# Side-chain replacements in an antibody Fv modelled against a putative zinc protease domain

A strand glutamate stood out at the target site, meeting a VH arginine and a VL tyrosine in the starting antibody Fv. Nearby lay a hydrophobic patch, an acidic loop and several lysines. The target was a putative ATP-dependent zinc protease domain-containing protein, possibly represented by a single domain.

Target sequence: MEERLVIGLVEKVLLENGKEYYAKVDTGADSSSIDKNLVDKLGEKEIISHKMIRSALGRHRRAAILLEIEFKGKKFLEKFTISDRSNLKFKILVGKDILQKEKFLIDPCIERKI

Starting design: VH: QVQLVQSGAEVKKPGSSVKVSCKASGGSKSNRSFSWVRQAPGQGLEWMGSINSKKGTANYAQKFQGRVTITADESTSTAYMELSSLRSEDTAVYYCARLVPRLFRHWGQGTLVTVSS VL: DIQMTQSPSSVSASVGDRVTITCRASQGISRYQNWYQQKPGKAPKLLIYAALNLLSGVPSRFSGSGSGTDFTLTISSLQPEDFATYYCQQGYSGTTFGQGTKVEIK

Here is the predicted structure of the unmutated complex.
């Protein structure tokens, strides 16, 4: 068994543009997502898939991209849905899809300076 | 939806050059990356090189360094692959493919290049 | 260059069989590995990306697994349209394809 990486509720990740961002780790989210305006800063990204999200106000179609992220000295190639996170503190959300695929262990006592 | 349409089949003599085109339509509206992959009769897939159209620079497989030139025209969404000093073993189907971070989701129909003396 | 070695080079199977194809990288490539299907006279078709992800529109009988150096493509119940050649590909450093695995009717 590979050792499972321990992560906190917020992690600093390096994106493909060479810049660091804080990602929220959210065990209550089925899908990982990234802010649409942040995607625009990463250069050309092709939509790899779509996910249909239904809500009380109707259905929403979310495009997804494949994105390389780096944190804790390791690189990860992950799928992120594109959403409007312009009014949220964290522009990147790591949800259950990534958490389960990578088998991360979550320690909520890990502190991060923002 | 993305479509890649390649130029038609070519018959060439040894020592000559061939230039194959690949036009992209549909899908993403931004700068694109194109790759060229060939397949000799009865053989596997062989990556030749790729171009990032935003930077305008190409990367080549070591085997083809010096013989292949890959270019792109962003205004027409067209990529080109030119292979020089052709030999009979260069007889193959040449595919263009669009690179979506480290993978080939969209492929052209292939261009047969036959090199015979 | 990173070499990608597939096993077996061919497999003879019947409709309904479970088929397993393996691919080994000459060095660690994390999950930068993809699977393609190619039928005679056709361009390759992407099936599995980033080792584990099924491309939309690909039947659920296809699955991928692995990380690091060892990767597997599984067809849980072979169908007539699945007789084809399958290629693995690494995207970690440049691009390299495996030599292919031909799945044939028994």

Every structure and outcome came from computational prediction, with no assay behind it. Each step was made on, and compared with, the best design so far, called the reference. Numbering is sequential along each chain, and binder residues are marked VH or VL.

## 1. VH Ser28 and VH Arg105

The first step introduced VH p.Ser28Gln/p.Arg105Asn. The serine had rested against target Glu44, while the CDR-H3 arginine hydrogen-bonded to the backbone of target Ile47 and lay against Ile48.

Predicted binding was weaker. The glutamine kept the Glu44 contact, but the asparagine hydrogen-bonded to target Glu46 instead. It was probably too short to reach the arginine's partners, although contacts also shifted elsewhere.

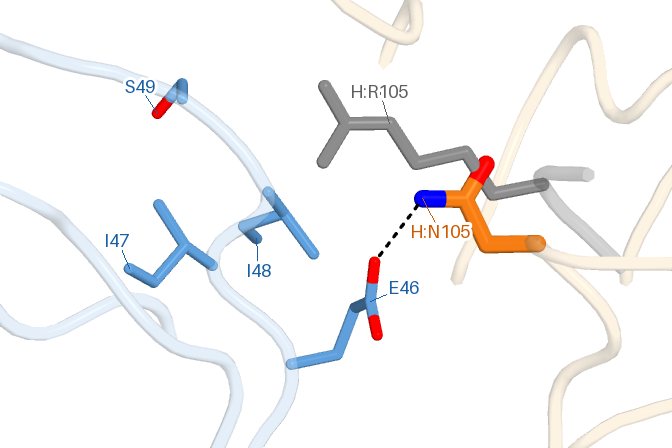
VH p.Arg105Asn beside target Glu46, Ile47 and Ile48, with the old side chain gray, the new one orange and target residues blue. Each close-up shows one of several predicted models, with close polar atoms joined by dashes; the text follows the consensus of the predictions, so the two can differ.

## 2. VH Ser30 and VH Val100

VH p.Ser30Ala/p.Val100Asn replaced a CDR-H1 serine that grazed target Glu44 and a CDR-H3 valine that leaned on target Glu46.

The calculation strongly disfavored the pair. No reliable binding arrangement emerged, so contacts could not explain the loss or assign it to either replacement.

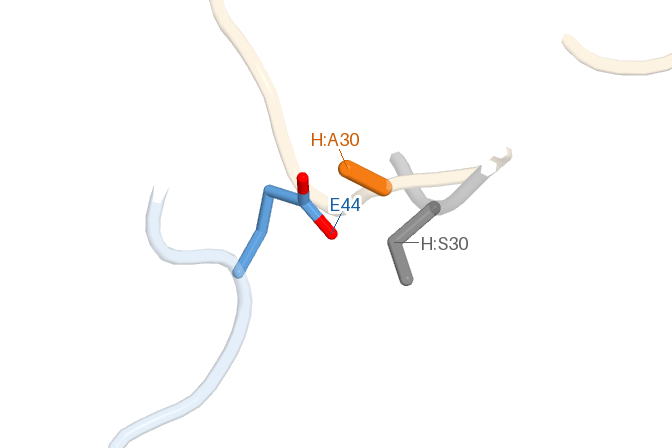
VH p.Ser30Ala near target Glu44, laid onto the reference pose.

## 3. VH Pro101 and VL Ser30

In VH p.Pro101His/VL p.Ser30Gly, both original residues had made only marginal contact, the proline with target Leu66 and the serine with target Lys75.

Together the replacements were expected to hurt. The variant could not be placed with confidence. Removing the proline's constraint may have loosened CDR-H3, but that effect was not isolated.

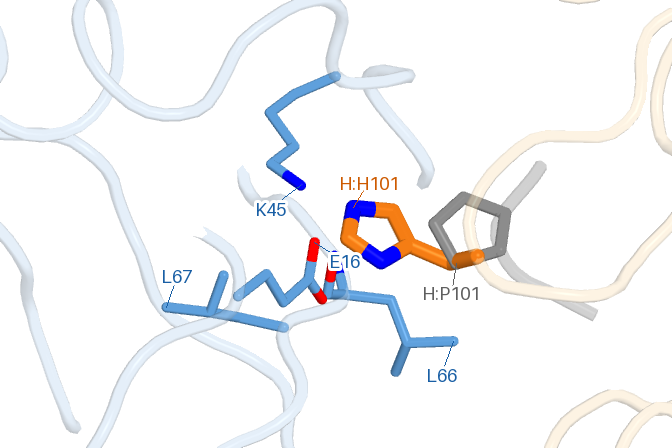
VH p.Pro101His with target Glu16, Lys45, Leu66 and Leu67.

## 4. VH Ser30 and VL Ala50

This step combined VH p.Ser30Thr/VL p.Ala50Pro. The serine had brushed target Glu44, and the CDR-L2 alanine had just reached target Leu77.

Predicted binding was much weaker, and the model settled on no dependable pose. Proline restricts the backbone and lacks an amide hydrogen, so it may have distorted CDR-L2 beside the hydrophobic patch.

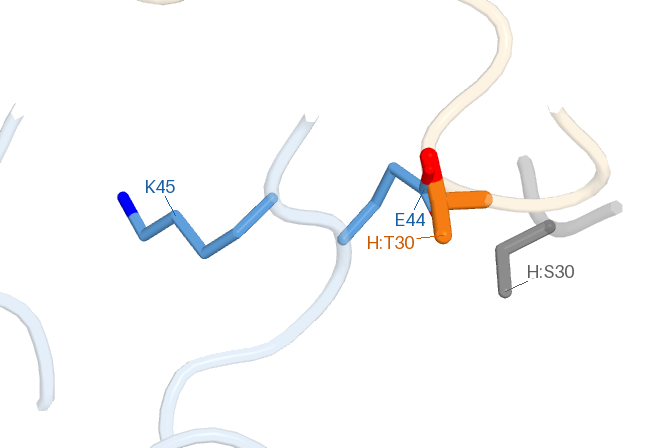
VH p.Ser30Thr near target Glu44 and Lys45, superimposed on the reference pose.

## 5. VH Ser30 and VH Val100

VH p.Ser30His/p.Val100Lys put larger side chains where the serine had skimmed target Glu44 and the valine had met target Glu46.

The combination was heavily disfavored by the calculation. Its contacts remained unresolved. Lysine might seem suited to an acidic loop, but any attraction was possibly outweighed by the difficulty of fitting its long side chain.

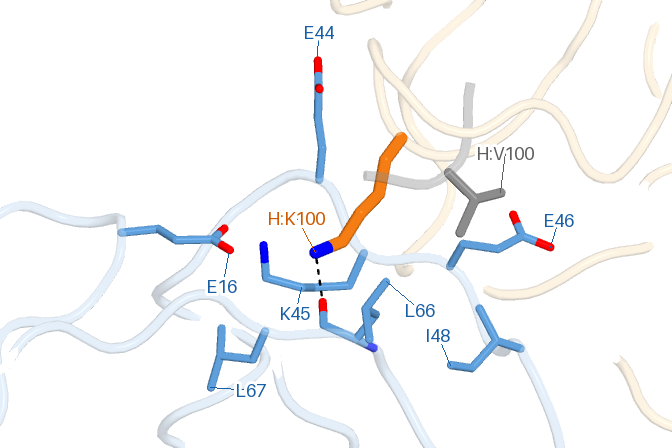
VH p.Val100Lys with target Glu44, Glu46, Ile48 and Leu66.

## 6. VL Tyr32 and VL Tyr49

VL p.Tyr32His/p.Tyr49Glu exchanged two tyrosines. The first, in CDR-L1, had hydrogen-bonded to target Glu68 and touched Leu77. The second, in the framework, had covered target Ile48 and Leu66 and hydrogen-bonded to Lys79.

Predicted binding fell sharply, leaving no trustworthy pose. Histidine has less reach than tyrosine, and glutamate would bring a charge against hydrophobic side chains, so either could have been responsible.

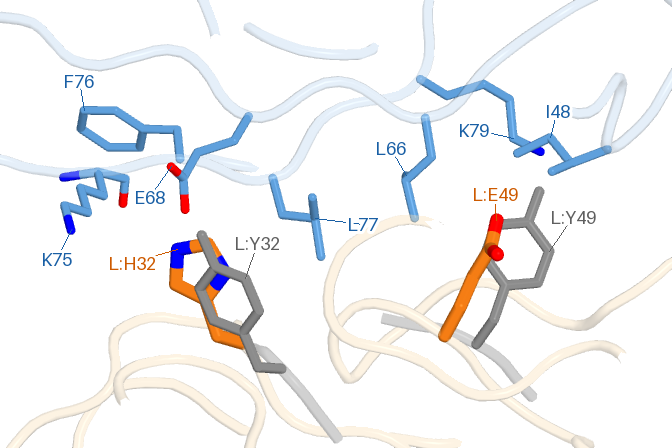
VL p.Tyr32His/p.Tyr49Glu facing target Ile48, Leu66, Glu68, Leu77 and Lys79.

## 7. VH Asn31 and VL Ala50

The replacements VH p.Asn31Gly/VL p.Ala50Leu altered residues in light contact with target Glu44 and Leu77, respectively.

They were expected to hurt considerably. The complex was too uncertain to inspect. Leucine could suit target Leu77 chemically, but this result and step 4 were both consistent with a need for a small residue at VL position 50. The glycine may also have made CDR-H1 more flexible.

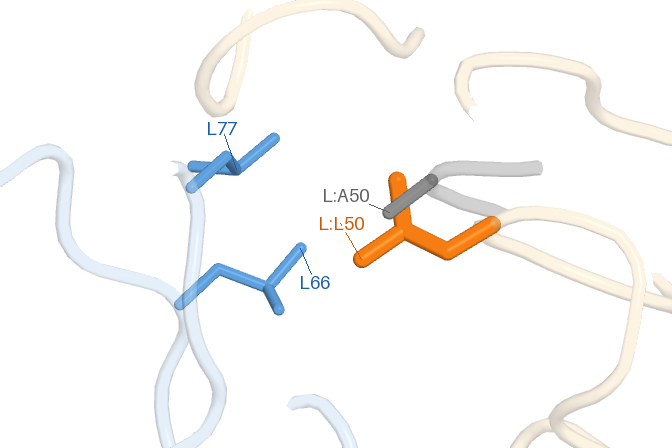
VL p.Ala50Leu beside target Leu66 and Leu77.

## 8. VL Tyr49 and VL Leu52

VL p.Tyr49Trp/p.Leu52Asn enlarged the ring that had contacted target Ile48, Leu66 and Lys79, and replaced a leucine lying along target Lys101.

The calculation disfavored this variant. Tryptophan lay against Leu66 and Lys79 but lost the Ile48 contact and the hydrogen bond, while asparagine scarcely reached Lys101. VH Arg105 also lost its bond to the target backbone. New CDR-H3 contacts with target Glu46 and Leu66 apparently did not compensate.

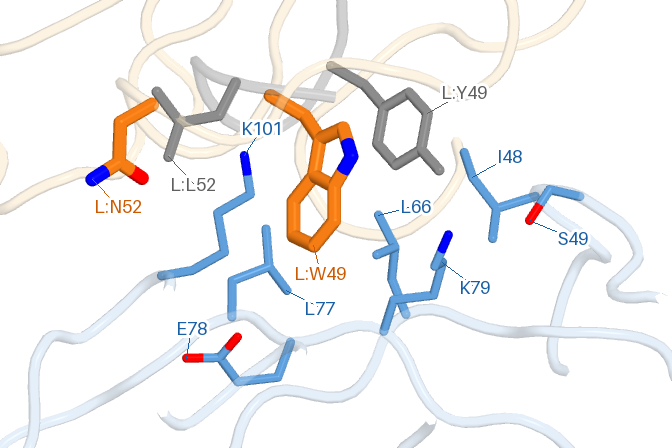
VL p.Tyr49Trp/p.Leu52Asn with target Ile48, Leu66, Lys79 and Lys101.

## 9. VH Arg98 and VL Tyr49

Next came VH p.Arg98Lys/VL p.Tyr49Arg. The original arginine had only grazed target Glu46, whereas the tyrosine had spanned target Ile48, Leu66 and Lys79.

Much weaker binding was predicted, with no well-defined arrangement. Arginine at VL position 49 would remove aromatic packing and bring positive charge near Lys79, plausibly a greater disturbance than the conservative VH replacement.

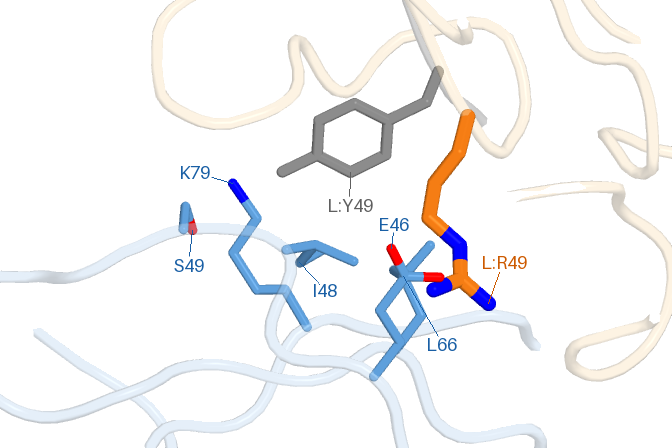
VL p.Tyr49Arg among target Ile48, Leu66 and Lys79.

## 10. VH Ser30 and VL Tyr32

VH p.Ser30Tyr/VL p.Tyr32Arg changed the serine at the edge of target Glu44 and the tyrosine that had engaged target Glu68 and Leu77.

The pair was strongly disfavored by the calculation, and its pose was unreliable. Arginine could in principle pair with Glu68, but VH Arg102 already formed that salt bridge. The replacement may have crowded positive charges while sacrificing the ring against Leu77.

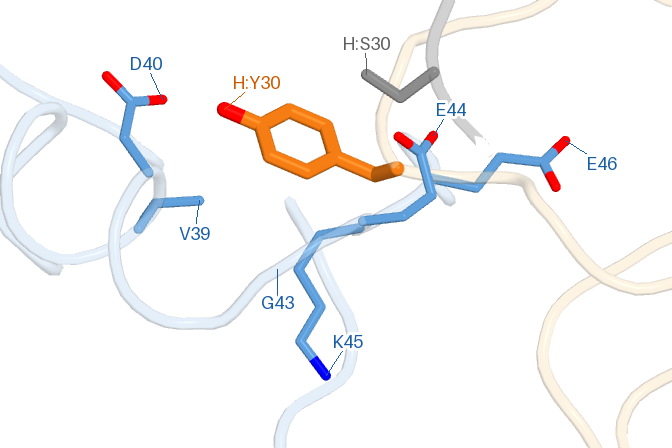
VH p.Ser30Tyr near target Asp40, Glu44 and Glu46, laid onto the reference pose.

## 11. VH Ser30 and VL Tyr32

VH p.Ser30Arg/VL p.Tyr32Arg placed arginine at both positions, replacing the serine near target Glu44 and the tyrosine bonded to target Glu68.

Predicted binding was again far weaker, and no contacts could be assigned. The shared loss of VL Tyr32 was the simplest explanation for steps 10 and 11, though both also added bulk at VH position 30.

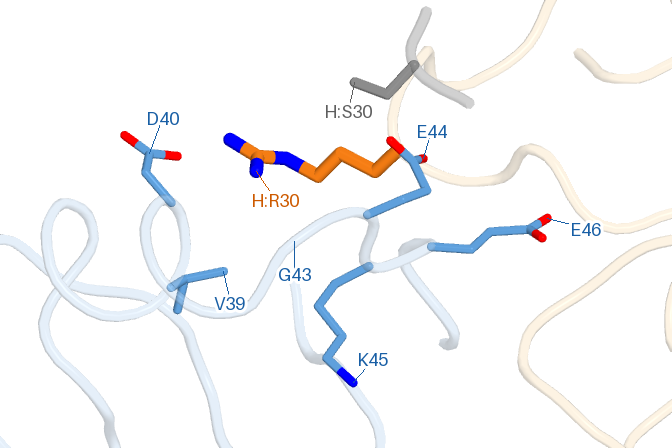
VH p.Ser30Arg near target Asp40, Glu44 and Glu46, superimposed on the reference pose.

## 12. VH Ser33 and VH Val100

With the starting design still the reference, VH p.Ser33Ile/p.Val100Asn replaced a serine lacking steady target contact and the valine against target Glu46.

Predicted binding was stronger, and this variant became the reference. The asparagine hydrogen-bonded to Glu46, as suits an amide beside a carboxylate, and VL Tyr92 gained contact with target Lys75. The isoleucine made no persistent target contact. Since the same asparagine had been part of a disfavored pair in step 2, the isoleucine may have mattered indirectly, perhaps by positioning the loops.

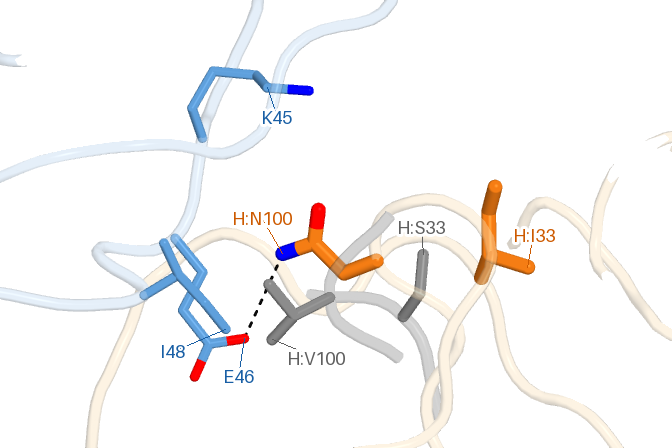
VH p.Ser33Ile/p.Val100Asn with target Lys45, Glu46 and Ile48.

## 13. VH Ser30 and VL Ser30

VH p.Ser30Ala/VL p.Ser30Gly removed a hydroxyl from each chain. In the new reference, the VH serine lay against target Glu44 and hydrogen-bonded to it through its own backbone, while the VL serine brushed target Lys75.

The calculation favored the pair, and both replacements were carried forward. The alanine only grazed Glu44 and the glycine had no steady contact, so contacts did not explain the gain. Each had appeared in a disfavored pair (steps 2 and 3), suggesting that their effects depended on the surrounding sequence.

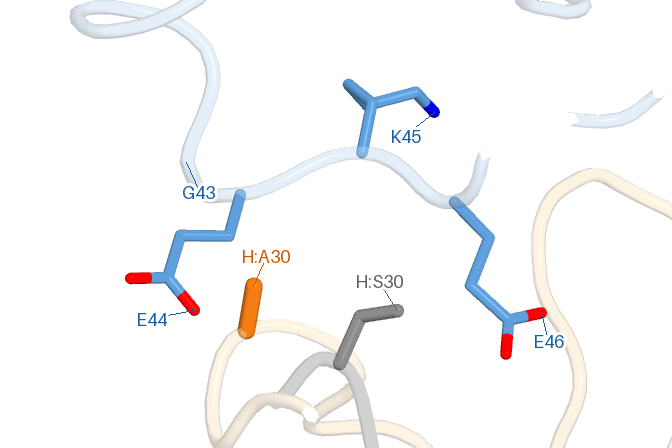
VH p.Ser30Ala beside target Gly43, Glu44, Lys45 and Glu46.

## 14. VH Arg105 and VL Leu55

VH p.Arg105Met/VL p.Leu55Phe changed two residues resting on target Ile48. The arginine had also hydrogen-bonded to the backbone of target Ile47.

The replacements were expected to hurt substantially. Methionine touched target Glu46 and Ile48 but could not donate that bond, and phenylalanine hardly reached Ile48. VL Arg31 lost its hold on target Lys101, and VL Tyr32 its packing against target Phe76. These losses seemingly outweighed a new salt bridge from VH Arg32 to target Glu44 and a hydrogen bond from VL Asn53 to Lys101.

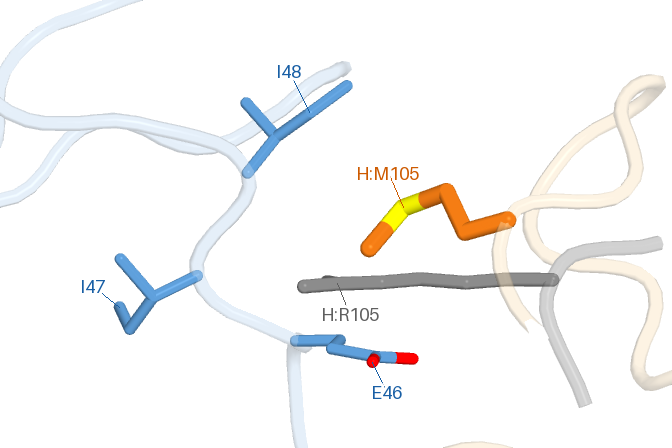
VH p.Arg105Met beside target Glu46, Ile47 and Ile48.

## 15. VL Tyr49 and VL Tyr92

In VL p.Tyr49Asn/p.Tyr92Asp, the first tyrosine had covered target Ile48 and Leu66. The second, in CDR-L3, had lain against target Lys75 and bonded to it through its own backbone.

Predicted binding was much weaker, with no credible pose. The small polar side chains probably left nonpolar surface uncovered, a loss that any attraction between aspartate and Lys75 did not offset.

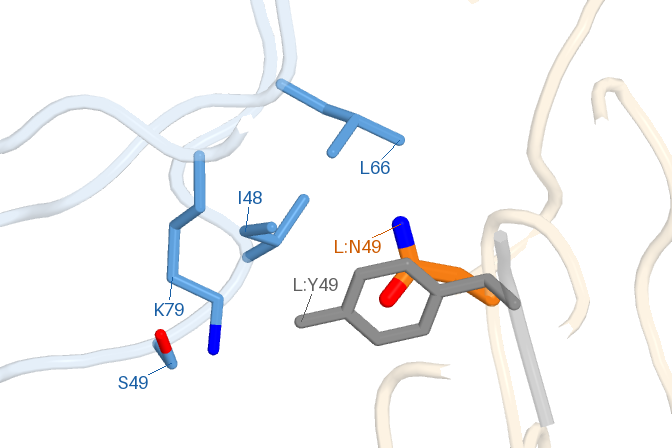
VL p.Tyr49Asn with target Ile48, Ser49, Leu66 and Lys79.

## 16. VH Arg105 and VL Leu55

VH p.Arg105Tyr/VL p.Leu55Gln replaced the arginine that had engaged target Ile47 and Ile48, and the leucine beside Ile48.

The calculation disfavored them by a wide margin, and the new contacts were indeterminate. As in steps 1 and 14, losing the arginine's bond to the target backbone was a plausible cause. Glutamine also offered Ile48 a more polar neighbor.

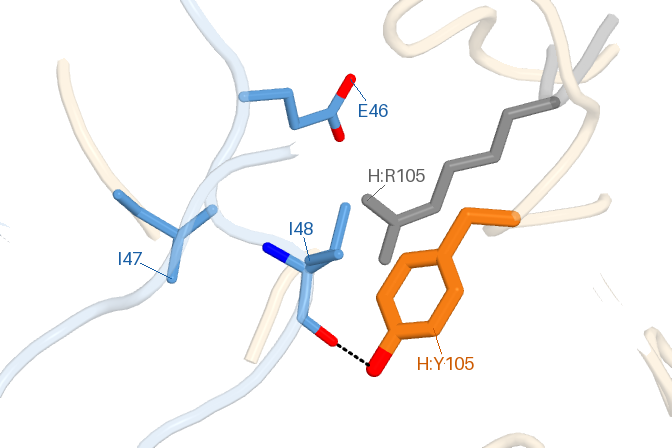
VH p.Arg105Tyr beside target Glu46, Ile47 and Ile48.

## The final design and what the target favored

The best design came from step 13 and carried VH p.Ser30Ala/p.Ser33Ile/p.Val100Asn with VL p.Ser30Gly. Its predicted binding was much stronger than that of the starting design, and its interface was modelled with moderate confidence.

Final design: VH: QVQLVQSGAEVKKPGSSVKVSCKASGGSKANRIFSWVRQAPGQGLEWMGSINSKKGTANYAQKFQGRVTITADESTSTAYMELSSLRSEDTAVYYCARLNPRLFRHWGQGTLVTVSS VL: DIQMTQSPSSVSASVGDRVTITCRASQGIGRYQNWYQQKPGKAPKLLIYAALNLLSGVPSRFSGSGSGTDFTLTISSLQPEDFATYYCQQGYSGTTFGQGTKVEIK

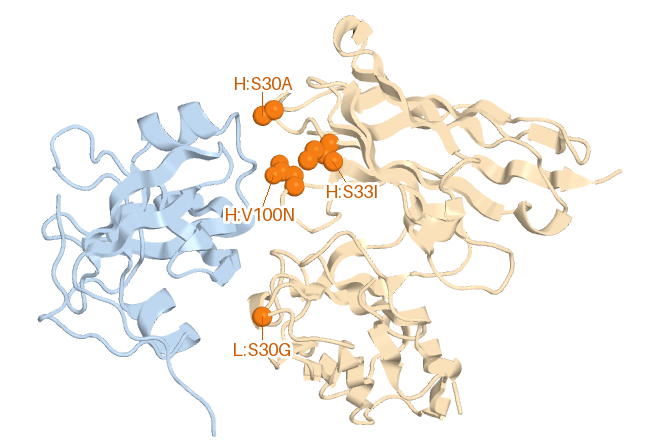
The final complex, with the target pale blue, the binder pale orange and side chains differing from the start as orange spheres.

The predictions favored tyrosines and small or aliphatic side chains over the hydrophobic patch. VL Tyr49 covered target Ile48 and Leu66, supported by VL Leu55 and VH Pro101. VL Tyr32 hydrogen-bonded to target Glu68 and the Phe76 backbone, and shared target Leu77 with VL Ala50. VL Tyr92 and VL Leu52 lay along target Lys75 and Lys101, respectively.

Around that patch, the favored design offered positive charges and hydrogen-bond donors: VH Arg102 for target Glu68, VL Arg31 for target Glu102, VH His106 for target Glu46, and VH Arg105 for the target Ile47 backbone. Of these, only VH Arg105 was varied.

The predicted gains came from positions with modest or no target contact, ending with small residues at position 30 of both chains and VH Ile33 alongside VH Asn100. Because replacements always came in pairs, individual preferences remained inferences. The predictions argued against replacing VH Arg105 or the contacting VL tyrosines, enlarging VL Ala50, or adding a charge merely because an opposite one lay nearby.